# Mutating a nanobody against the chinmo BTB domain

The target was the BTB domain of the zinc finger protein chinmo from Drosophila melanogaster, and the binder was a 120-residue nanobody.

Target sequence: ADVILSCDGVVFKAHKLILAACSKKFADLFENTPTNGQCVIILEATTPDNMAALLEFMYKGEVHVSQ

Starting nanobody: QVQLQESGGGLVQPGGSLRLSCAASGSIGSFIAMGWYRQTPGNQRELVATIGERNITVYADSLKGRFTISRENAENTVYLQMNSLKPEDTAIYYCKYLEIDDYLAITQYWGQGTQVTVSS

Folding the sequences together gives this model.
Amino acid sequence: ADVILSCDGVVFKAHKLILAACSKKFADLFENTPTNGQCVIILEATTPDNMAALLEFMYKGEVHVSQ
Amino acid sequence: QVQLQESGGGLVQPGGSLRLSCAASGSIGSFIAMGWYRQTPGNQRELVATIGERNITVYADSLKGRFTISRENAENTVYLQMNSLKPEDTAIYYCKYLEIDDYLAITQYWGQGTQVTVSS
């Protein structure tokens, strides 16, 4: 995992490539934000249930990603 | 606030087909995914199918091949084609909408549900 998503003190680990493939918002974020290591994103307006819903979709979806 | 309107439910005989639709209105964020969950009394809602940006789909493993989700181009409307229906498919089917705003606030919304009954 190369990105940490934090909401309400709950931490989720994820991958920039998967987030970007499934969401233009994340794709734009990573393109415009250089990182030297693990990226931490704090989502103050997102509940853990809503974050879990996002990750369920992105990680169970069939995505053709060029790596 | 996003409002979801489901339609297409009803009573059907085993082996029959139904097509559910769900239209979303009032969105102010960016679309991530839309789709369907179902629920029987005394049980948690379970995934049926979702479709997202770039037409990425997710299906419950046991339903893949009988159910097909699709989305209208440039519309906030999704369809669930349900074929070869079985009594076990009897449930309330809920539409779900997932969006993200410019501040990375992720919000999910649920419809009121539509009853699907598969019965001889």
């Amino acid at each position: 995992a190369d990105v940490i998503l934090s909401c309400d003190g709950v931490v989720f680990k994820a991958h920039k490539l998967i987030l970007a493939a499934c969401s233009k918002k994340f794709a734009d974020l990573f393109e415009n934000t250089p990182t030297n290591g693990q990226c931490v994103i704090i989502l103050e307006a997102t509940t853990p249930d809503n974050m879990a819903a996002l990750l369920e979709f992105m990680y169970k979806g069939e995505v053709h990603v060029s790596q | 606030q996003v409002q979801l309107q489901e339609s297409g439910g009803g009573l059907v005989q085993p082996g029959g087909s139904l097509r559910l639709s769900c239209a979303a209105s009032g969105s102010i964020g960016s679309f991530i995914a839309m789709g369907w969950y179902r629920q029987t009394p005394g049980n948690q809602r379970e995934l049926v199918a979702t479709i997202g940006e770039r037409n990425i789909t997710v299906y419950a493993d046991s339903l893949k091949g009988r159910f097909t989700i699709s989305r209208e181009n440039a519309e906030n409307t999704v369809y669930l084609q349900m074929n070869s229906l079985k009594p076990e498919d009897t449930a309330i089917y809920y539409c779900k909408y997932l969006e993200i705003d410019d501040y990375l606030a992720i919000t999910q919304y649920w419809g009121q549900g539509t009853q699907v009954t598969v019965s001889s």

The starting site included the target's helical residues K24, K25 and F26, a loop carrying A45 and T46, and a helix presenting N50, M51, L54 and F57. Numbering is sequential along each chain and follows no antibody scheme.

All structures and effects reported here were computed, and none was measured. Each design was made from, and compared with, the best one so far, called the baseline.

## L98V

Checked in silico, L98V looked like a binder downgrade. The binder's L98, in CDR3, had rested against target A53 and L54, and the variant could not be placed reliably. Valine is shorter and may not have reached this nonpolar helix face. Leucine stayed.

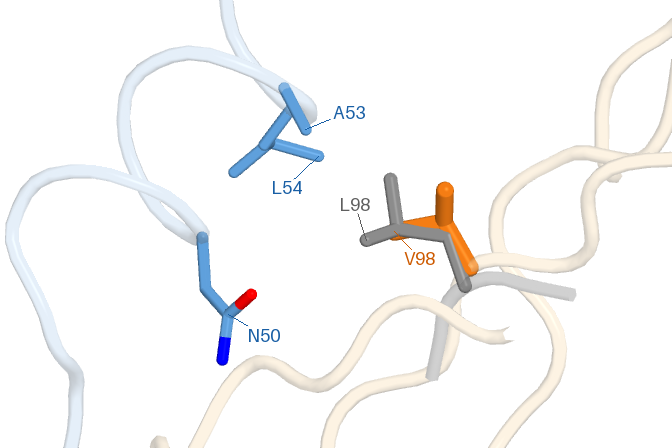
L98V near target N50, A53 and L54, with the old side chain gray, the new one orange and target residues blue. Throughout, dashed lines are the polar contacts of just the one model drawn; the text goes by what most predictions agree on, which may be fewer bonds.

## S30E + V58L

Binding-wise, the S30E + V58L variant was predicted to be improved. In CDR1, serine had hydrogen-bonded to target K25. Glutamate lay along target S23, K24 and K25, bonding to S23 and the backbone of both lysines, where its negative charge plausibly suited the surroundings. In CDR2, leucine kept valine's contacts with target F57 and K60 and also reached E56. Neither mutation could be credited alone, and both entered the baseline.

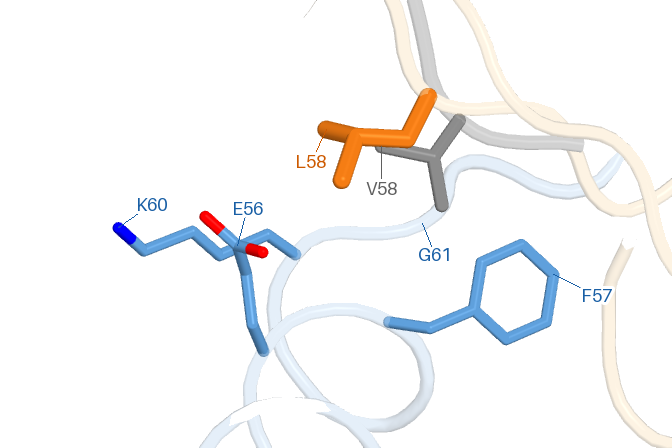
V58L beside target E56, F57, K60 and G61.

## I106L

Binding was evaluated for I106L, which hurt it badly in the model. The CDR3 isoleucine had nestled against target T46, N50, M51 and L54, with backbone hydrogen bonds to T46 and N50. Leucine gave no trustworthy complex. Because these side chains are equal in size and differ in branching, the site appeared sensitive to shape. The mutation was dropped.

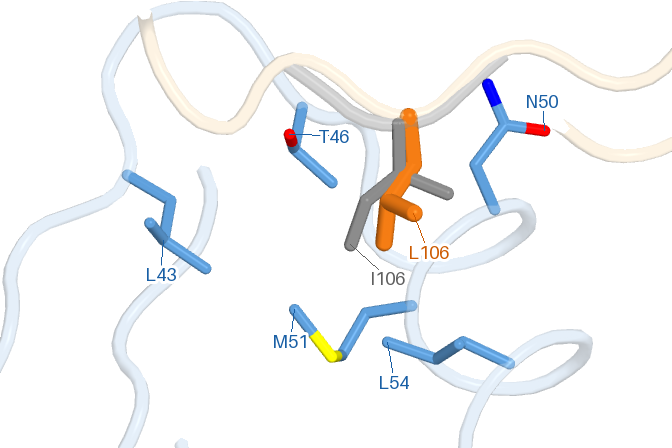
I106L among target L43, T46, N50, M51 and L54.

## E30Y + I51L

With E30Y + I51L, the binder was expected to bind less tightly. Tyrosine lost glutamate's hydrogen bonds along target S23 to K25 and only grazed K25. Binder position 51, in CDR2, skimmed target F57 with either side chain. The lost polar bonds were the likelier cause, although the mutations were not separated. Neither was kept.

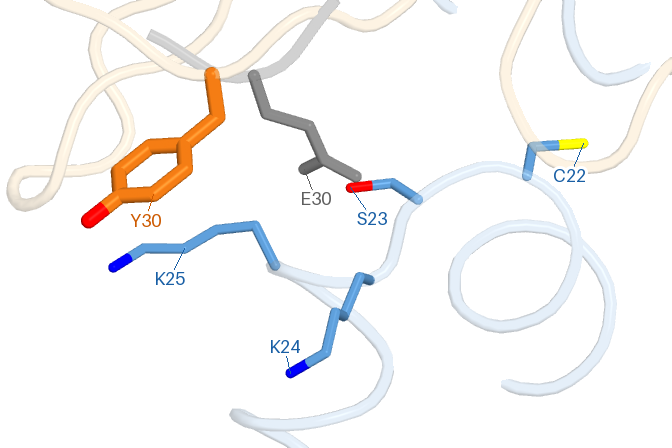
E30Y next to target C22, S23, K24 and K25.

## I106F

An in silico check of I106F pointed to a large binder downgrade. Isoleucine's fit against target T46, N50, M51 and L54 gave way to an uncertain binding position. The aromatic ring was probably too bulky, and as with leucine, being hydrophobic was not enough. The baseline stood.

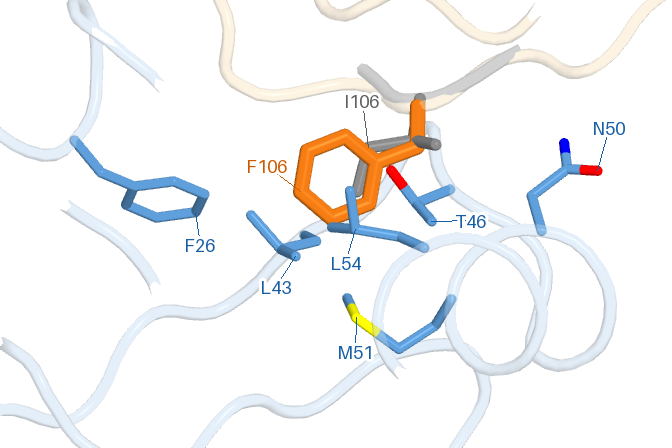
I106F with target F26, L43, T46, N50, M51 and L54.

## T57S + I100L

Predicted binding of the T57S + I100L variant was severely impaired. The binder's T57, in CDR2, had shared a backbone hydrogen bond with target E62, while I100, in CDR3, had leaned on target K25 and F26. No dependable complex emerged. Both mutations removed a branch next to the backbone, which could have loosened either loop, and both were discarded.

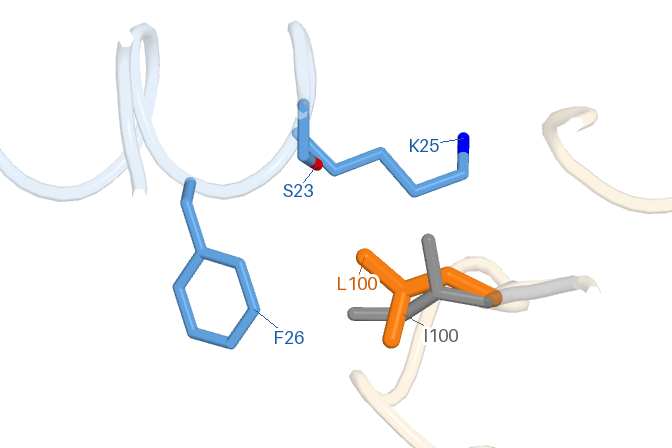
I100L near target S23, K25 and F26.

## E53R + I106P

Evaluation of E53R + I106P indicated that the pair helped modelled binding. In CDR2, glutamate had lacked a stable contact, whereas arginine hydrogen-bonded to the backbone of target C22. Proline preserved isoleucine's contacts with target T46, N50, M51 and L54, including the backbone bonds, and its compact ring may have stiffened CDR3. Nearby, binder I100 gained target L54, while binder L104 lost its bond to target T46. The pair was carried forward, with the individual contributions unresolved.

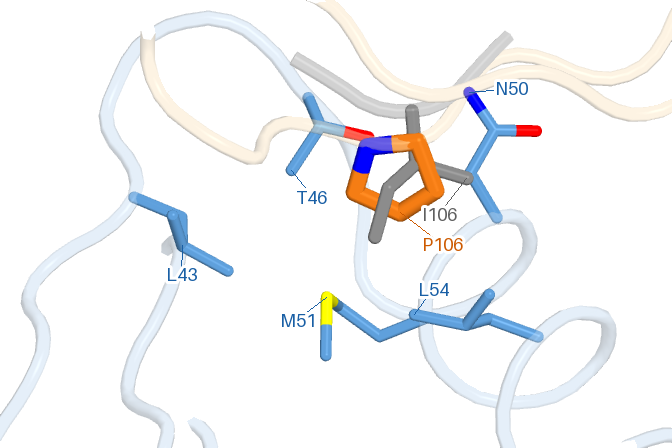
I106P among target L43, T46, N50, M51 and L54.

## R54G + P106I

With R54G + P106I, the binder was expected to bind far less tightly. Glycine gave up the CDR2 arginine's hydrogen bond to the backbone of target A21, and binder R53 lost its bond to target C22. Isoleucine reproduced proline's contacts. Since earlier baselines had accommodated isoleucine, the loss of CDR2 anchoring was a plausible cause, though proline's rigidity may also have mattered. The baseline was retained.

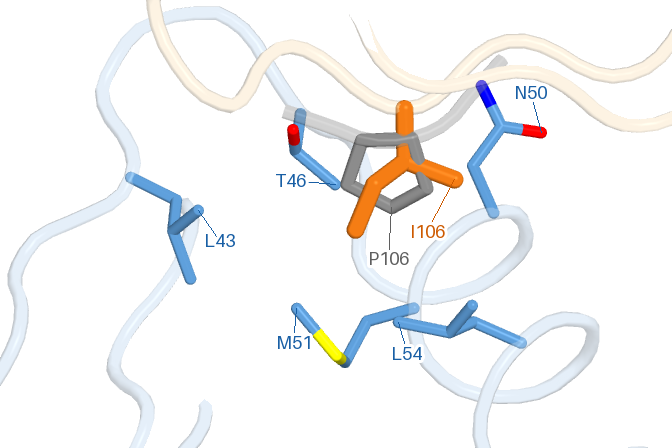
P106I beside target L43, T46, N50, M51 and L54.

## G52E + P106D

Checked computationally, G52E + P106D looked like a major binder downgrade. The CDR2 glycine had only brushed target F57, and proline had sat against target M51 and L54. The variant had no well-defined placement. Each mutation brought a negative charge toward nonpolar surface, where shedding water is costly, so either could have been responsible. Neither was adopted.

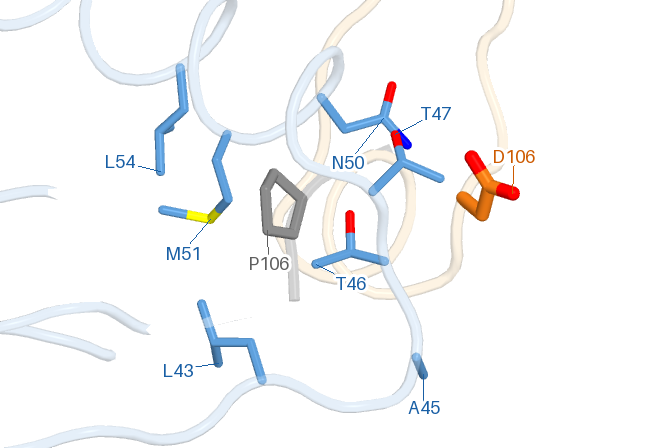
P106D, overlaid on the earlier design's pose, with target L43, A45, T46, T47, N50, M51 and L54.

## K96L

In terms of predicted binding, the K96L variant was improved. Lysine, at the base of CDR3, had made only glancing contact with target A53 and E56, whereas leucine settled against target V63. In the binder's framework, Y37 traded its hydrogen bond with target E56 for one with the V63 backbone and met V65, while Q44 reached target Q67. Removing the charge apparently let the target's C-terminal stretch lie against the nanobody. K96L joined the baseline.

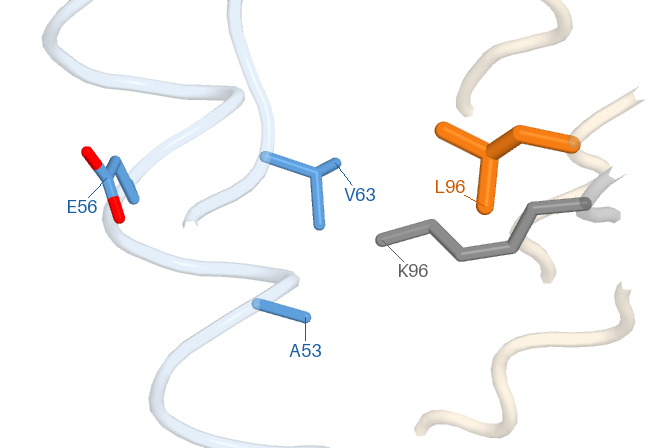
K96L near target A53, E56 and V63.

## Y103G

Binding was evaluated for Y103G, which hurt it according to the prediction. At this CDR3 position, tyrosine and glycine were both at the margin of target L43, so the contacts did not explain the result. Glycine may have made the loop too flexible. Tyrosine was kept.

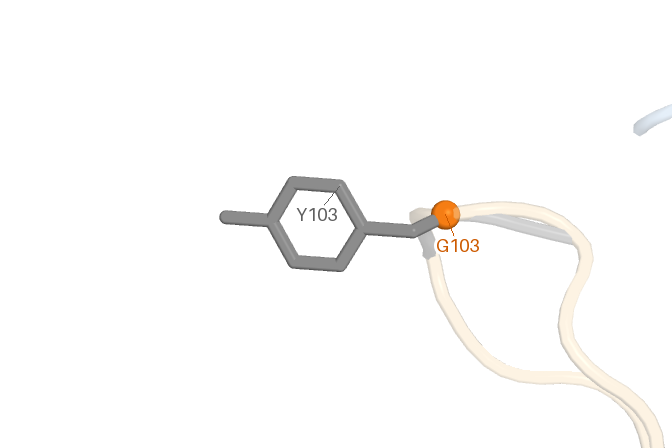
Y103G, with no target residue close enough to be drawn.

## G52L

With G52L, much weaker binding was expected. Leucine pressed against target F57, which the CDR2 glycine had scarcely reached, and binder T50 and L96 also gained contact with that ring. However, binder I32 lost F57, binder R53 lost a backbone hydrogen bond to target A21, and binder L58 lost target E62. The added bulk seemed to displace better interactions, consistent with the earlier glutamate variant. Glycine remained.

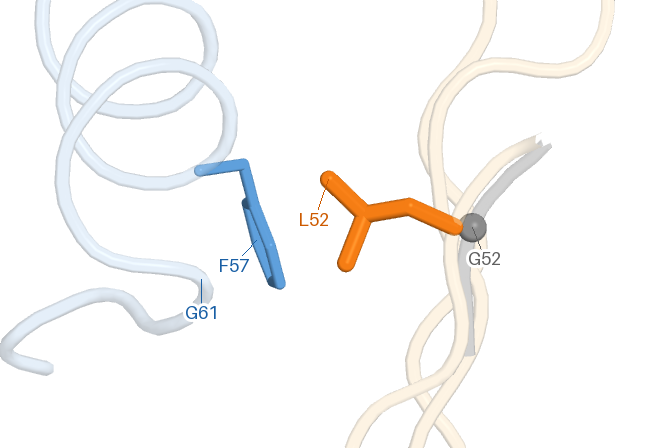
G52L beside target F57 and G61.

## E30Y + P106L

In silico, E30Y + P106L looked like a steep binder downgrade. It replaced both the glutamate bonded along target S23 to K25 and the proline seated by target M51 and L54, and no credible arrangement was found. Each new residue had already appeared in a poorer design, leucine on its own. Both mutations were rejected.

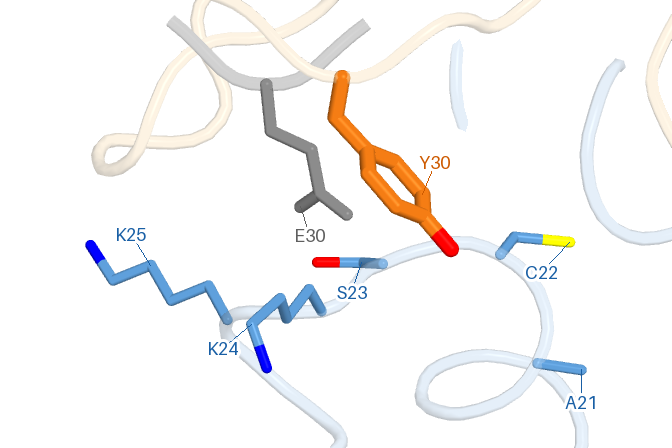
E30Y with target A21, C22, S23, K24 and K25.

## Y103G + P106V

Binding-wise, the Y103G + P106V variant was predicted to be greatly impaired. Binder position 103 lost its faint contact with target L43. Valine kept the backbone bonds to target T46 and N50 but no longer touched M51, and framework contacts with target V65 and Q67 were lost. Y103G alone had cost less, suggesting that valine added to the penalty. The baseline did not change.

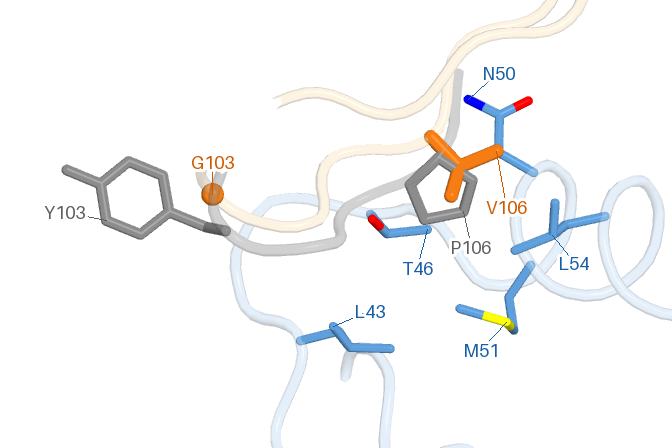
P106V and Y103G, with target L43, T46, N50, M51 and L54.

## T50R

When binding was evaluated for T50R, the model showed substantial harm. The CDR2 threonine had hydrogen-bonded to the backbone of target G61. Arginine instead bonded to the backbone of target E56 and F57 and lay against F57, while binder Y37 and Q44 lost their hold on target V63, V65 and Q67. The long side chain probably dislodged the target's C-terminal stretch. Threonine was retained.

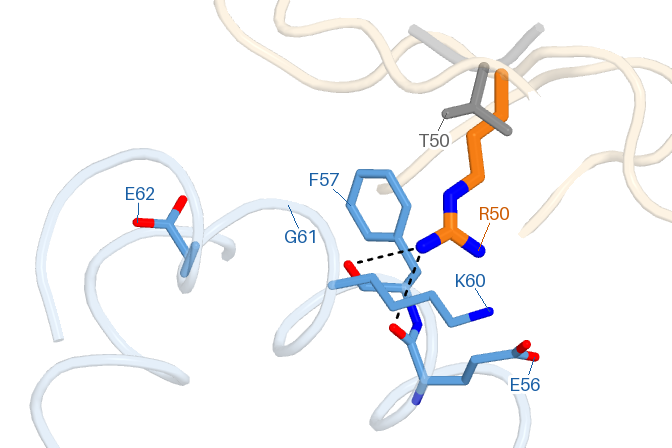
T50R among target E56, F57, K60, G61 and E62.

## A33G + Q108A

With A33G + Q108A, the binder was expected to bind much less tightly. In CDR1, glycine lacked the methyl group that had met target F57. In CDR3, alanine kept a backbone hydrogen bond to target N50 but lost glutamine's other bonds to N50 and the D49 backbone. Framework contacts with target V63, V65 and Q67 also disappeared. Either truncation could have contributed, and neither was carried forward.

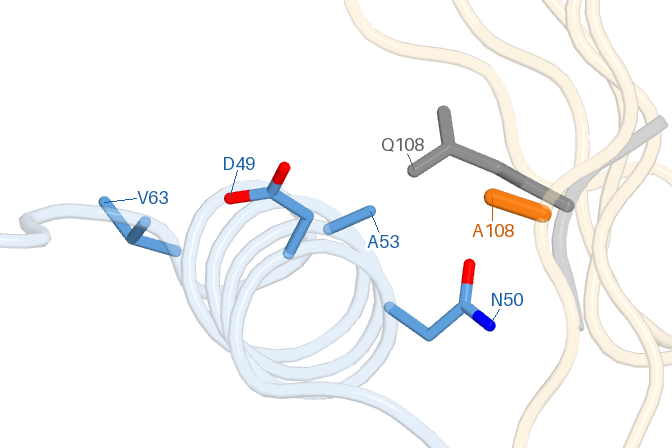
Q108A near target D49, N50, A53 and V63.

## E30L + Q108V

A computational check made E30L + Q108V look like a large binder downgrade. Glutamate had hydrogen-bonded along target S23 to K25, and glutamine to target D49 and N50. Their nonpolar replacements cannot form side-chain hydrogen bonds, which may explain why the complex was left unresolved. Both were discarded.

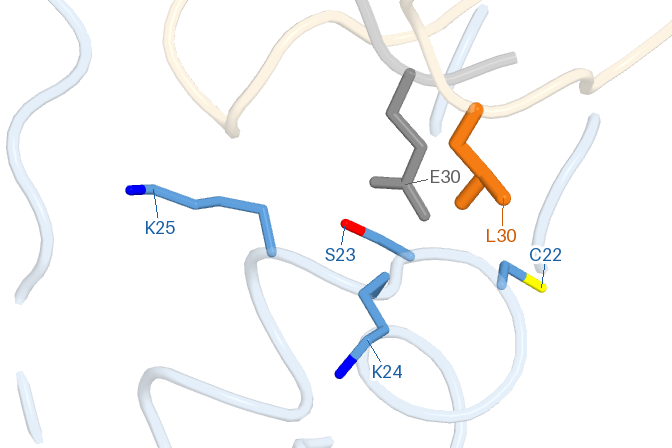
E30L beside target C22, S23, K24 and K25.

## L58N + I100H

Modelled binding of the L58N + I100H variant was strongly impaired. Binder L58 had by now come to lie against target G61 and E62, and binder I100 against target K25, F26 and L54. The variant could not be positioned with confidence. Both replacements were more polar and differently shaped, and either may have spoiled the packing. The baseline was unchanged.

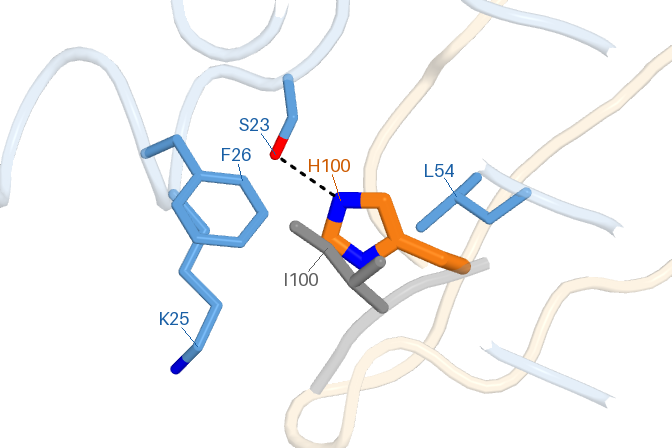
I100H with target S23, K25, F26 and L54.

## Final design

The best design carried S30E + E53R + V58L + K96L + I106P. Its predicted binding was far better than that of the starting nanobody, and its interface was modelled with confidence.

Final nanobody: QVQLQESGGGLVQPGGSLRLSCAASGSIGEFIAMGWYRQTPGNQRELVATIGRRNITLYADSLKGRFTISRENAENTVYLQMNSLKPEDTAIYYCLYLEIDDYLAPTQYWGQGTQVTVSS

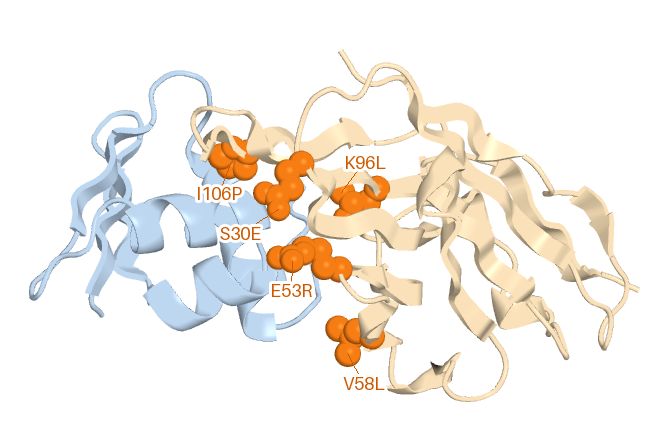
The final complex, with the target pale blue, the binder pale orange and side chains that differ from the start as orange spheres.

## What this target wants from a binder

The predictions favored a closely fitted nonpolar core. Binder I32, A33, L98 and I100 together covered target F26, L54 and F57, while P106 sat against target T46, N50, M51 and L54. Position 106 accommodated proline or isoleucine, but leucine and phenylalanine were heavily penalized. Leucine at binder position 96 was favored over lysine, and it accompanied framework contacts along target V63 to Q67.

Around that core, the favored designs had polar anchors. Binder E30 and D102 engaged the region of target K25, binder R53 the A21 backbone, binder T50 the G61 backbone, and binder Q108 target D49 and N50. The evidence for E30, R53, L58, I100, P106 and Q108 came from paired mutations, so their individual worth remained an inference.

The predictions argued against added bulk at binder positions 50 and 52, against shortening L98 or replacing Y103 with glycine, and, less directly, against removing R54 or making the polar anchors hydrophobic. New contacts were not favored when they came at the cost of established ones.